# A nanobody against the helical surface of YybR

The starting design was a 118-residue nanobody (VHH) modelled against a largely helical surface of YybR, a putative HTH-type transcriptional regulator from Actinomycetes. All structures and binding effects described here were computed, not measured.

Target sequence: MTRSRALDPNVCGVTAAIAVIDGKWKTALLWLLESGPRRPGELRRLLPGLTEKVLTQALREMETDGLVHREVHDVLPLKTEYSLTGFGRELSEALAPVSDWGHRRLERLTTAPEGRPAS

Starting design: EVQLVESGGGVVQPGGSLRLSCAASGFTISTSLAYWYRQAAGIERELIATISSFGITKYVDSVKGRFTISRDNSENTMYLQMNSLRAEDTGLYYCARREGSFTPIGYWGQGTLVTVSS

A model of the two together, with the target as the first chain:
């Protein structure tokens, strides 16, 4: 059975990509995991304001979406590490042009024109 | 110290071929997105080819099918094989990299000149 879905306007590739990085912390987690596996405690230390509960939820969602892999080492004491999957790294690299655009937007905000004329 | 050094430019007739090299030092070329840009006189630099850390390549339409980006990890060097060269390919060719996917492109070589003349 073969079916074409090319004309389903509700299944946009950009929308699908945004859906897996939705939320406050997932892009930051992609960034940190790009350099290699990290333990949850390290991720919290590198992201001030990130609670254990929020981190655990975000990583679980990212694992469900196929972006990260959770490894539990069978040594004592047990330790858990997270790493990007190949699919997660591919997404991270696909976001580079979006990051470039975002940096230009931030530049526009920090160099905003003099205040609006009083009227 | 992070450096990128381009070489292999020169003068070539239309239809000819050149292979450009981009030797990397201070980092490993295969661990990030890498790029070839070119710049004709008086014009902005143009992105022409990209290679991902996975080896996935992309090209602008004007060079697609004629140019091939590649790298040799044992030599820590990226290449641009340019075939079927045309006059409009004349320009200064730069390699470039970003340290990570979410950082701006921050490392550029000095460029190597390619002149295609009849």
């Amino acid at each position: 059975m073969t079916r074409s879905r090319a004309l389903d306007p509700n299944v946009c590739g950009v929308t699908a990509a945004i859906a897996v990085i939705d939320g406050k912390w997932k892009t930051a987690l992609l960034w940190l995991l790009e350099s290699g596996p990290r333990r949850p405690g390290e991720l919290r230390r590198l992201l001030p304001g990130l609670t254990e509960k929020v981190l655990t939820q975000a990583l679980r969602e990212m694992e469900t979406d196929g972006l990260v892999h959770r490894e539990v080492h069978d040594v004592l004491p047990l330790k858990t590490e997270y790493s990007l999957t190949g699919f997660g790294r591919e997404l991270s690299e696909a976001l580079a042009p979006v990051s470039d655009w975002g940096h230009r937007r931030l530049e526009r905000l920090t160099t905003a024109p003099e205040g609006r004329p009083a009227s | 110290e992070v450096q990128l050094v381009e070489s292999g430019g020169g003068v070539v007739q239309p239809g000819g071929s050149l292979r450009l090299s981009c030797a990397a030092s201070g980092f490993t070329i295969s661990t990030s997105l890498a790029y070839w840009y070119r710049q004709a006189a008086g014009i902005e630099r143009e992105l022409i080819a990209t290679i991902s850390s996975f080896g996935i390549t992309k090209y602008v339409d004007s060079v697609k099918g004629r140019f091939t980006i590649s790298r040799d990890n044992s030599e820590n060097t990226m290449y641009l094989q340019m075939n079927s060269l045309r006059a409009e390919d004349t320009g200064l060719y730069y390699c470039a990299r970003r340290e990570g996917s979410f950082t701006p492109i921050g490392y550029w070589g000095q460029g190597t000149l390619v002149t295609v003349s009849s």

Numbering runs sequentially along each chain, without an antibody scheme, and every swap refers to the binder.

The binder's L33 in CDR1 and S53 and F54 in CDR2 gathered around target E93. In CDR3, R98 paired with target D100, S101 hydrogen-bonded to target E34, and F102 lay against a patch including target L30, W31 and L95.

## The loops around target E93 and E34

The first design, L33I, changed the leucine resting against target E93. Binding with L33I was predicted to hold, and the start remained the running best. Isoleucine kept the contact, suggesting room for either branching pattern.

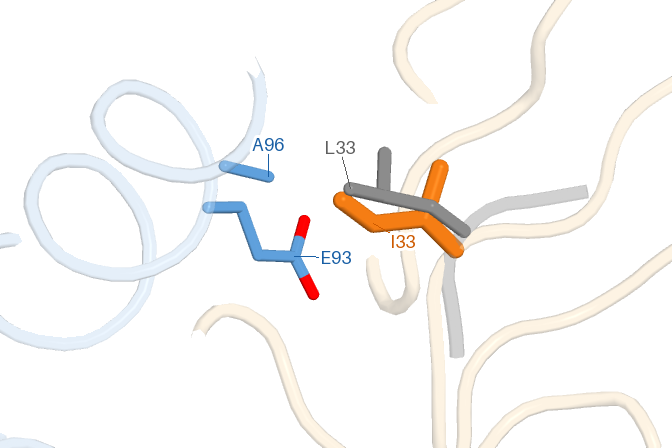
L33I near target E93 and A96, with the old side chain gray, the new one orange and target residues blue. Throughout, dashed lines are the polar contacts of just the one model drawn; a bond that most other predictions lack is treated as absent in the text.

L33N/F54Y changed that leucine and the phenylalanine lying across target G86, R89, E90 and E93. The variant's affinity was estimated to be far lower than that of the running best. No reliable pose emerged. A polar asparagine may have packed less well than leucine, but the swaps were not separated.

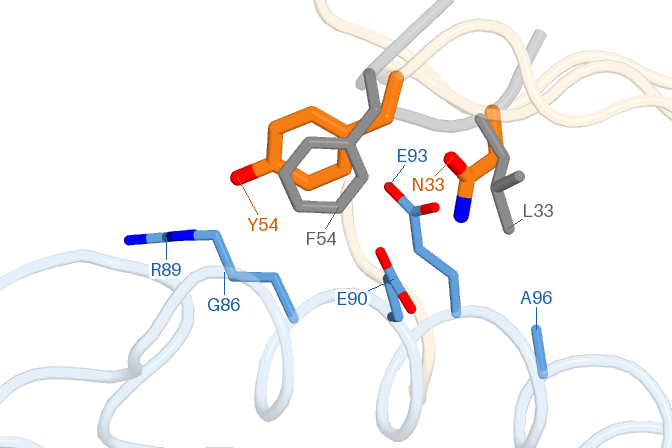
F54Y and L33N with target G86, R89, E90, E93 and A96.

F54L/S101H replaced the same ring and the serine that touched target S92 and hydrogen-bonded to target E34 through backbone and side chain. Going by the prediction, this variant may well bind far less tightly than the running best. Its placement was uncertain. Either the lost aromatic surface or a bulky imidazole in place of a small hydroxyl could have been responsible.

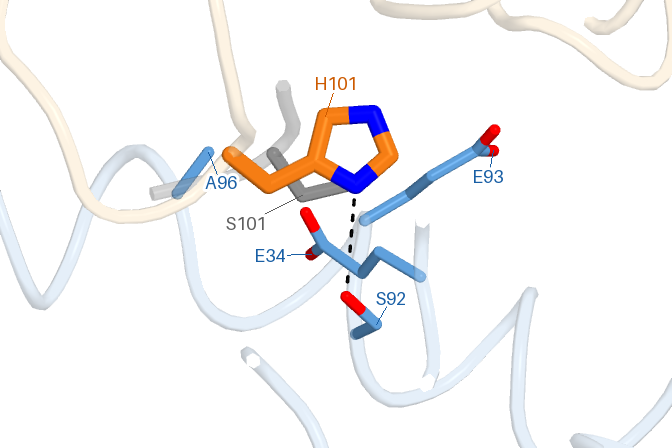
S101H with target E34, S92, E93 and A96.

S101L/T103S was built from the running best, altering that serine and the threonine against target W31. It was predicted to be the weaker binder. Its contacts could not be assigned, but leucine cannot offer a side-chain hydrogen bond, and serine lacks a methyl group that may have helped threonine meet the tryptophan.

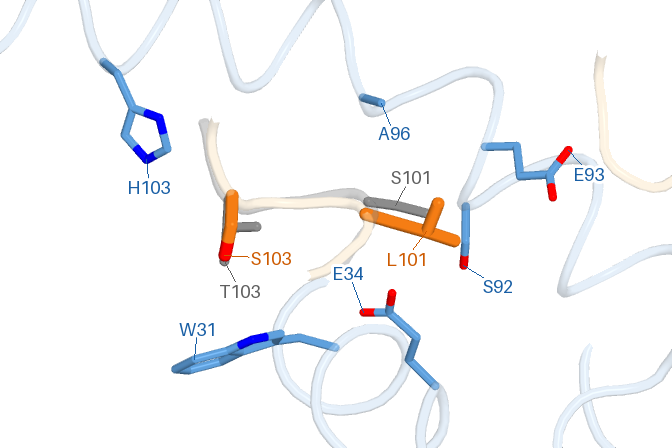
S101L and T103S with target W31, E34, S92, E93, A96 and H103.

## Target D100 and the leucine patch

L33N/R98Y changed the leucine beside target E93 and the arginine that lay on target A96 and formed a salt bridge with D100. Predicted binding worsened sharply, with no dependable pose. Tyrosine has no positive charge to offer the aspartate, though L33N may have shared the cost.

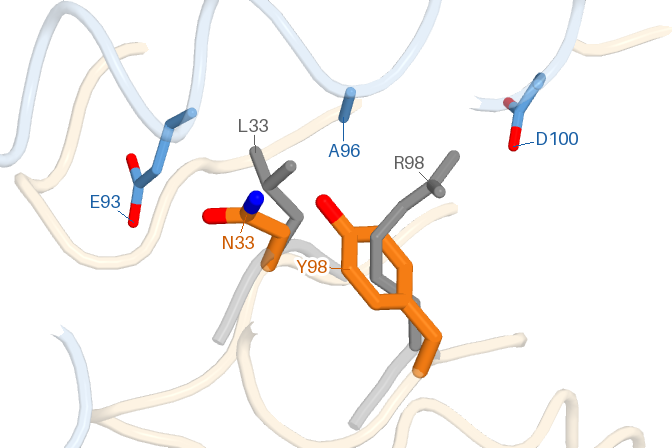
R98Y and L33N, laid onto the earlier design's pose, with target E93, A96 and D100.

S101I/F102L replaced the serine at target E34 and its neighbour, whose ring touched target T27, L30, W31, S92 and L95 while its backbone bonded to target S99. Affinity was estimated to be far below that of the running best. The complex was poorly defined. Leucine is hydrophobic but may not fill the space of a flat ring, and isoleucine removed the serine's hydroxyl.

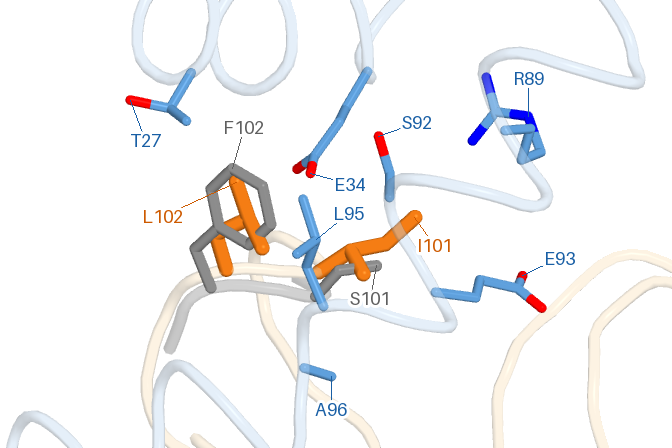
F102L and S101I with target T27, E34, R89, S92, E93, L95 and A96.

F54D/R98L/S101L altered the ring near target E90, the arginine at target D100 and the serine at target E34. As modelled, it may well bind much less tightly than the running best. No trustworthy contacts emerged. The swaps removed polar partners and introduced an acid where target glutamates could repel it, and any of these might have mattered.

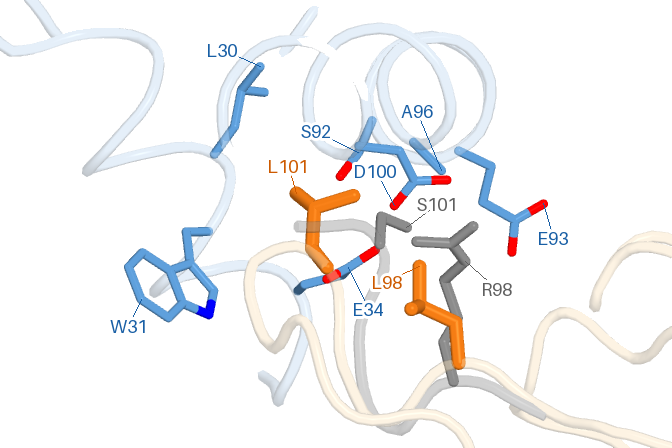
S101L and R98L, laid onto the earlier design's pose, with target L30, W31, E34, S92, E93, A96 and D100.

R98T changed only the arginine touching target A96 and D100. It was computed to be by far the weaker binder. Although its pose was unsettled, this design isolated the position. Short, neutral threonine probably could replace neither arginine's reach across the alanine nor its charge.

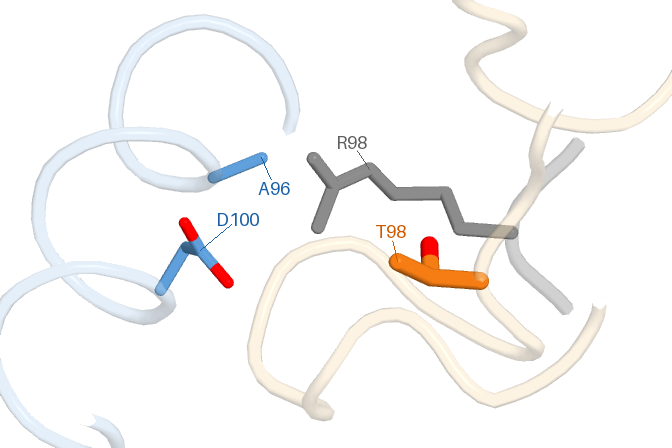
R98T with target A96 and D100.

L33K/F54E/F102V put charges at two positions facing target E93 and shrank the side chain against target L30 and L95. Modelled binding worsened greatly, leaving the start as the running best. The variant could not be placed reliably. Valine may have left the hydrophobic patch underfilled, and glutamate may have been repelled by the target's acids.

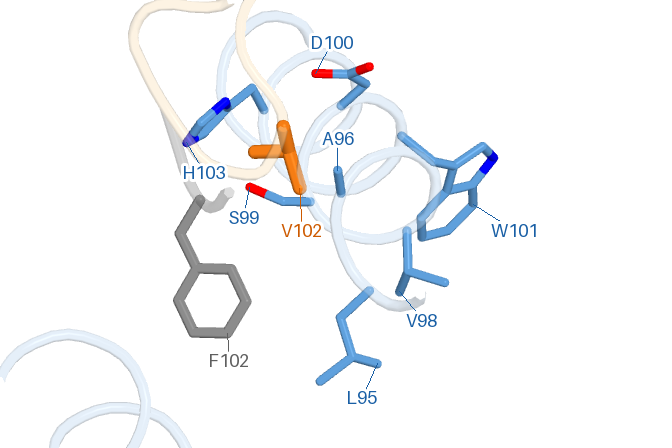
F102V, laid onto the earlier design's pose, with target L95, A96, V98, S99, D100, W101 and H103.

## Around target W31, E90 and H103

F54Y/G100N added a hydroxyl to the ring across target G86, R89, E90 and E93, and replaced a CDR3 glycine that only grazed target E34. Affinity was estimated to be higher, and this design became the running best. Binder N100 lay against target W31 and hydrogen-bonded to its backbone and side chain, while Y54 retained only target E90. This pointed to asparagine's amide as the likelier source of the gain, though neither swap was tested alone.

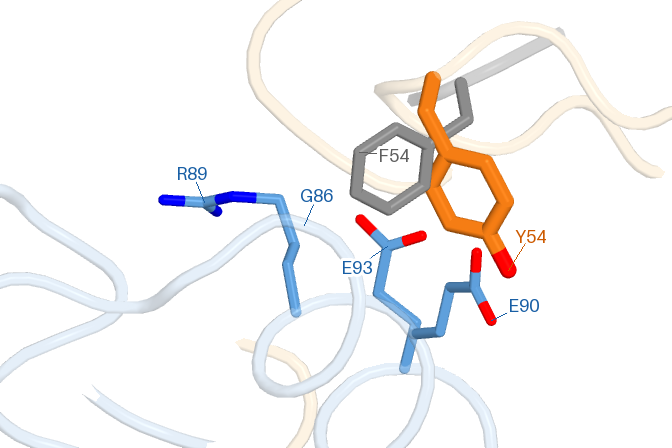
F54Y with target G86, R89, E90 and E93.

P104N replaced the CDR3 proline resting on target H103. Taken alone, it may well bind less tightly than the running best, according to the prediction. Asparagine hardly reached the histidine, and binder F102 lost contact with target T27 and S92, although N100 gained packing against target E34. Proline's rigid ring probably both supplied a contact and shaped the loop, and it was retained.

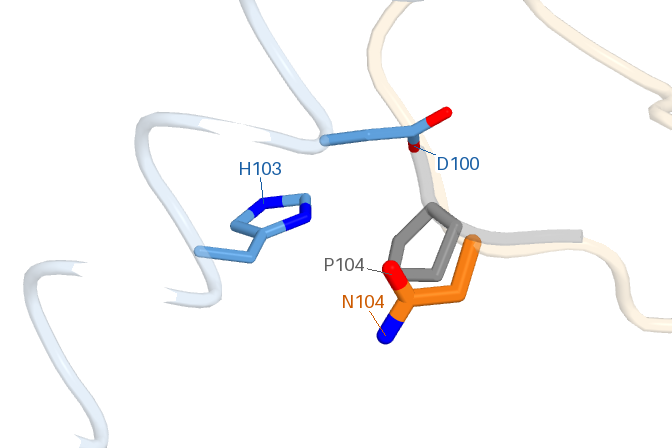
P104N with target D100 and H103.

L33Y/Y54R/F102H changed the residues against target E93, E90 and the leucine patch, respectively. It was predicted to be much the weaker binder and was set aside. No clear pose was obtained. Histidine may have been too polar for the patch, but the other swaps also changed size or charge substantially.

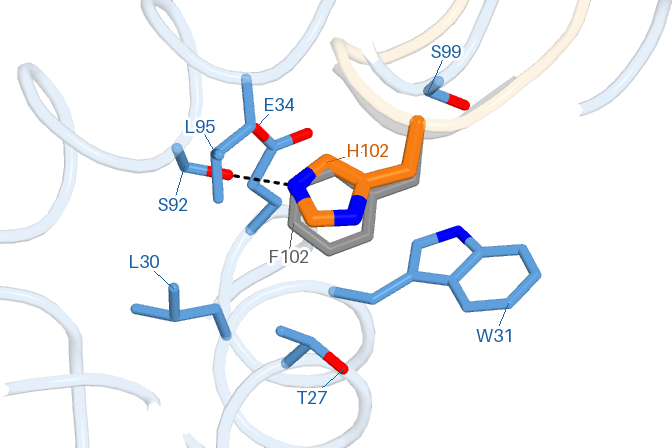
F102H with target T27, L30, W31, E34, S92, L95 and S99.

## The edge of CDR1 and the middle of CDR3

A34M enlarged a CDR1 alanine that had no consistent contact with the target. Predicted binding improved, and the swap joined F54Y/G100N in the running best. Methionine made no lasting contact either, so the interface did not explain the gain. Better packing within the nanobody was one possibility.

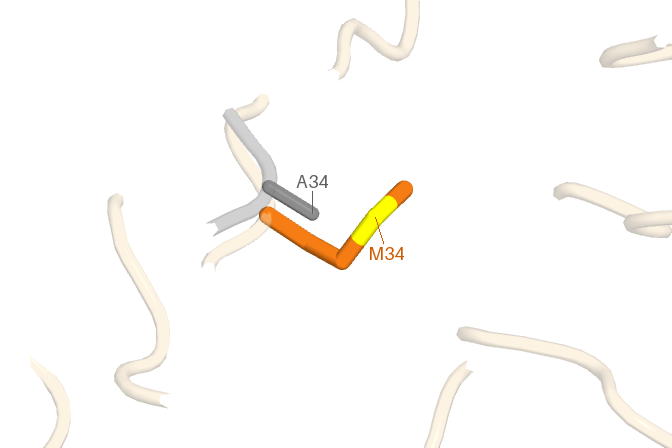
A34M, with no target residue close enough to be drawn.

N100G/S101L/T103S changed the asparagine, by then bonded to target E34 and the backbone of W31, along with the serine at E34 and the threonine on W31. Affinity was estimated to be far lower than that of the running best. The pose was unreliable. S101L/T103S had already been unfavorable, and removing the amide as well probably left this stretch short of polar anchors.

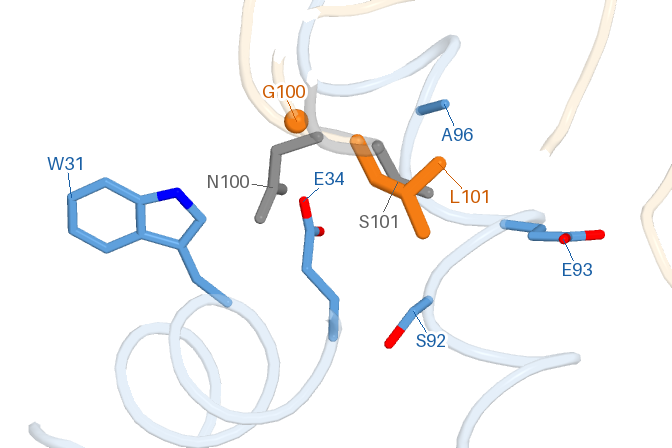
S101L and N100G with target W31, E34, S92, E93 and A96.

## CDR2 and the CDR3 surface

S52Y/Y54F/I56A changed a CDR2 serine that brushed target E93, the tyrosine on target E90 and an isoleucine without a stable target contact. As computed, this variant may well bind more tightly, and it became the running best. Binder Y52 packed against target E93, and the restored F54 touched both E90 and E93. The rings may have covered the glutamates' methylene groups better, though no swap could be credited alone.

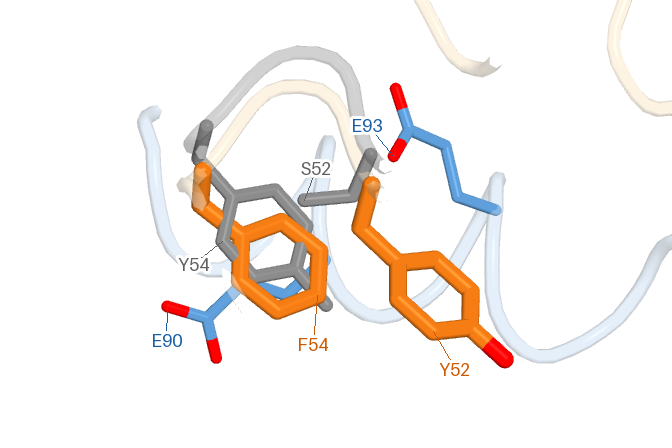
Y54F and S52Y with target E90 and E93.

S30G/T103I/G106K altered the threonine on target W31 and two residues, in CDR1 and CDR3, that lacked persistent target contacts. It was predicted to be neither stronger nor weaker and was not carried forward. Isoleucine still met the tryptophan, and the other two stayed unengaged. Binder F54 gained target R89, and S101 gained target A96 and a bond to the backbone of S92. These gains perhaps offset the contacts that binder R98, N100 and F102 lost with target A96, E34 and T27, respectively.

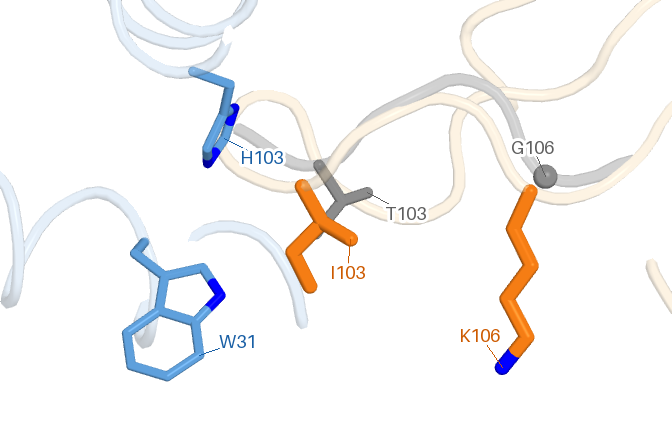
T103I and G106K with target W31 and H103.

S53F/S101T/F102Y changed the serines hydrogen-bonded to target E93 and E34 and the ring on the leucine patch. Predicted binding worsened greatly, and no credible pose remained. Phenylalanine removed a hydroxyl partner for the glutamate, while threonine's methyl or tyrosine's hydroxyl may have crowded CDR3.

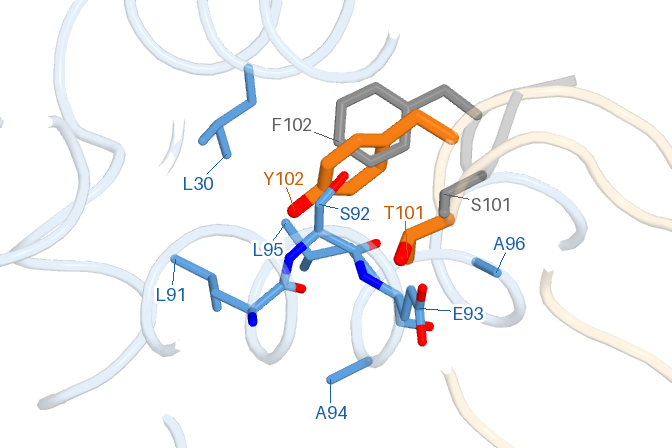
F102Y and S101T, laid onto the earlier design's pose, with target L30, L91, S92, E93, A94, L95 and A96.

## The whole interface

The best design overall carried A34M/S52Y/I56A/G100N, with position 54 back at phenylalanine. It was predicted to bind far better than the start, with a confidently modelled interface.

Final design: EVQLVESGGGVVQPGGSLRLSCAASGFTISTSLMYWYRQAAGIERELIATIYSFGATKYVDSVKGRFTISRDNSENTMYLQMNSLRAEDTGLYYCARRENSFTPIGYWGQGTLVTVSS

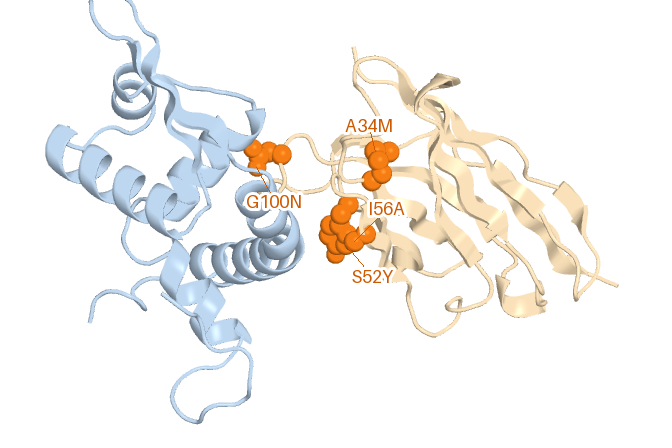
The final complex, with the target pale blue, the binder pale orange and side chains differing from the start as orange spheres.

The predictions favor a CDR3 with a long, positive side chain at 98 for target D100 and proline at 104 against target H103, both supported by single swaps. Combined swaps suggest asparagine at 100 and a small serine at 101 for hydrogen bonds around target W31 and E34, with phenylalanine at 102 on the leucine patch. Near target E90 and E93, they favor aromatic rings at binder 52 and 54 flanking a hydrogen-bonding S53. Leucine or isoleucine suits binder 33, threonine or isoleucine appears acceptable at 103, and methionine is favored at 34 despite lacking a steady contact.

The predictions argue most directly against giving up binder R98 or P104. With less certainty about each swap, they also disfavor enlarging S53 or S101, making F102 smaller or more polar, and placing an acid at 54 beside the target's glutamates.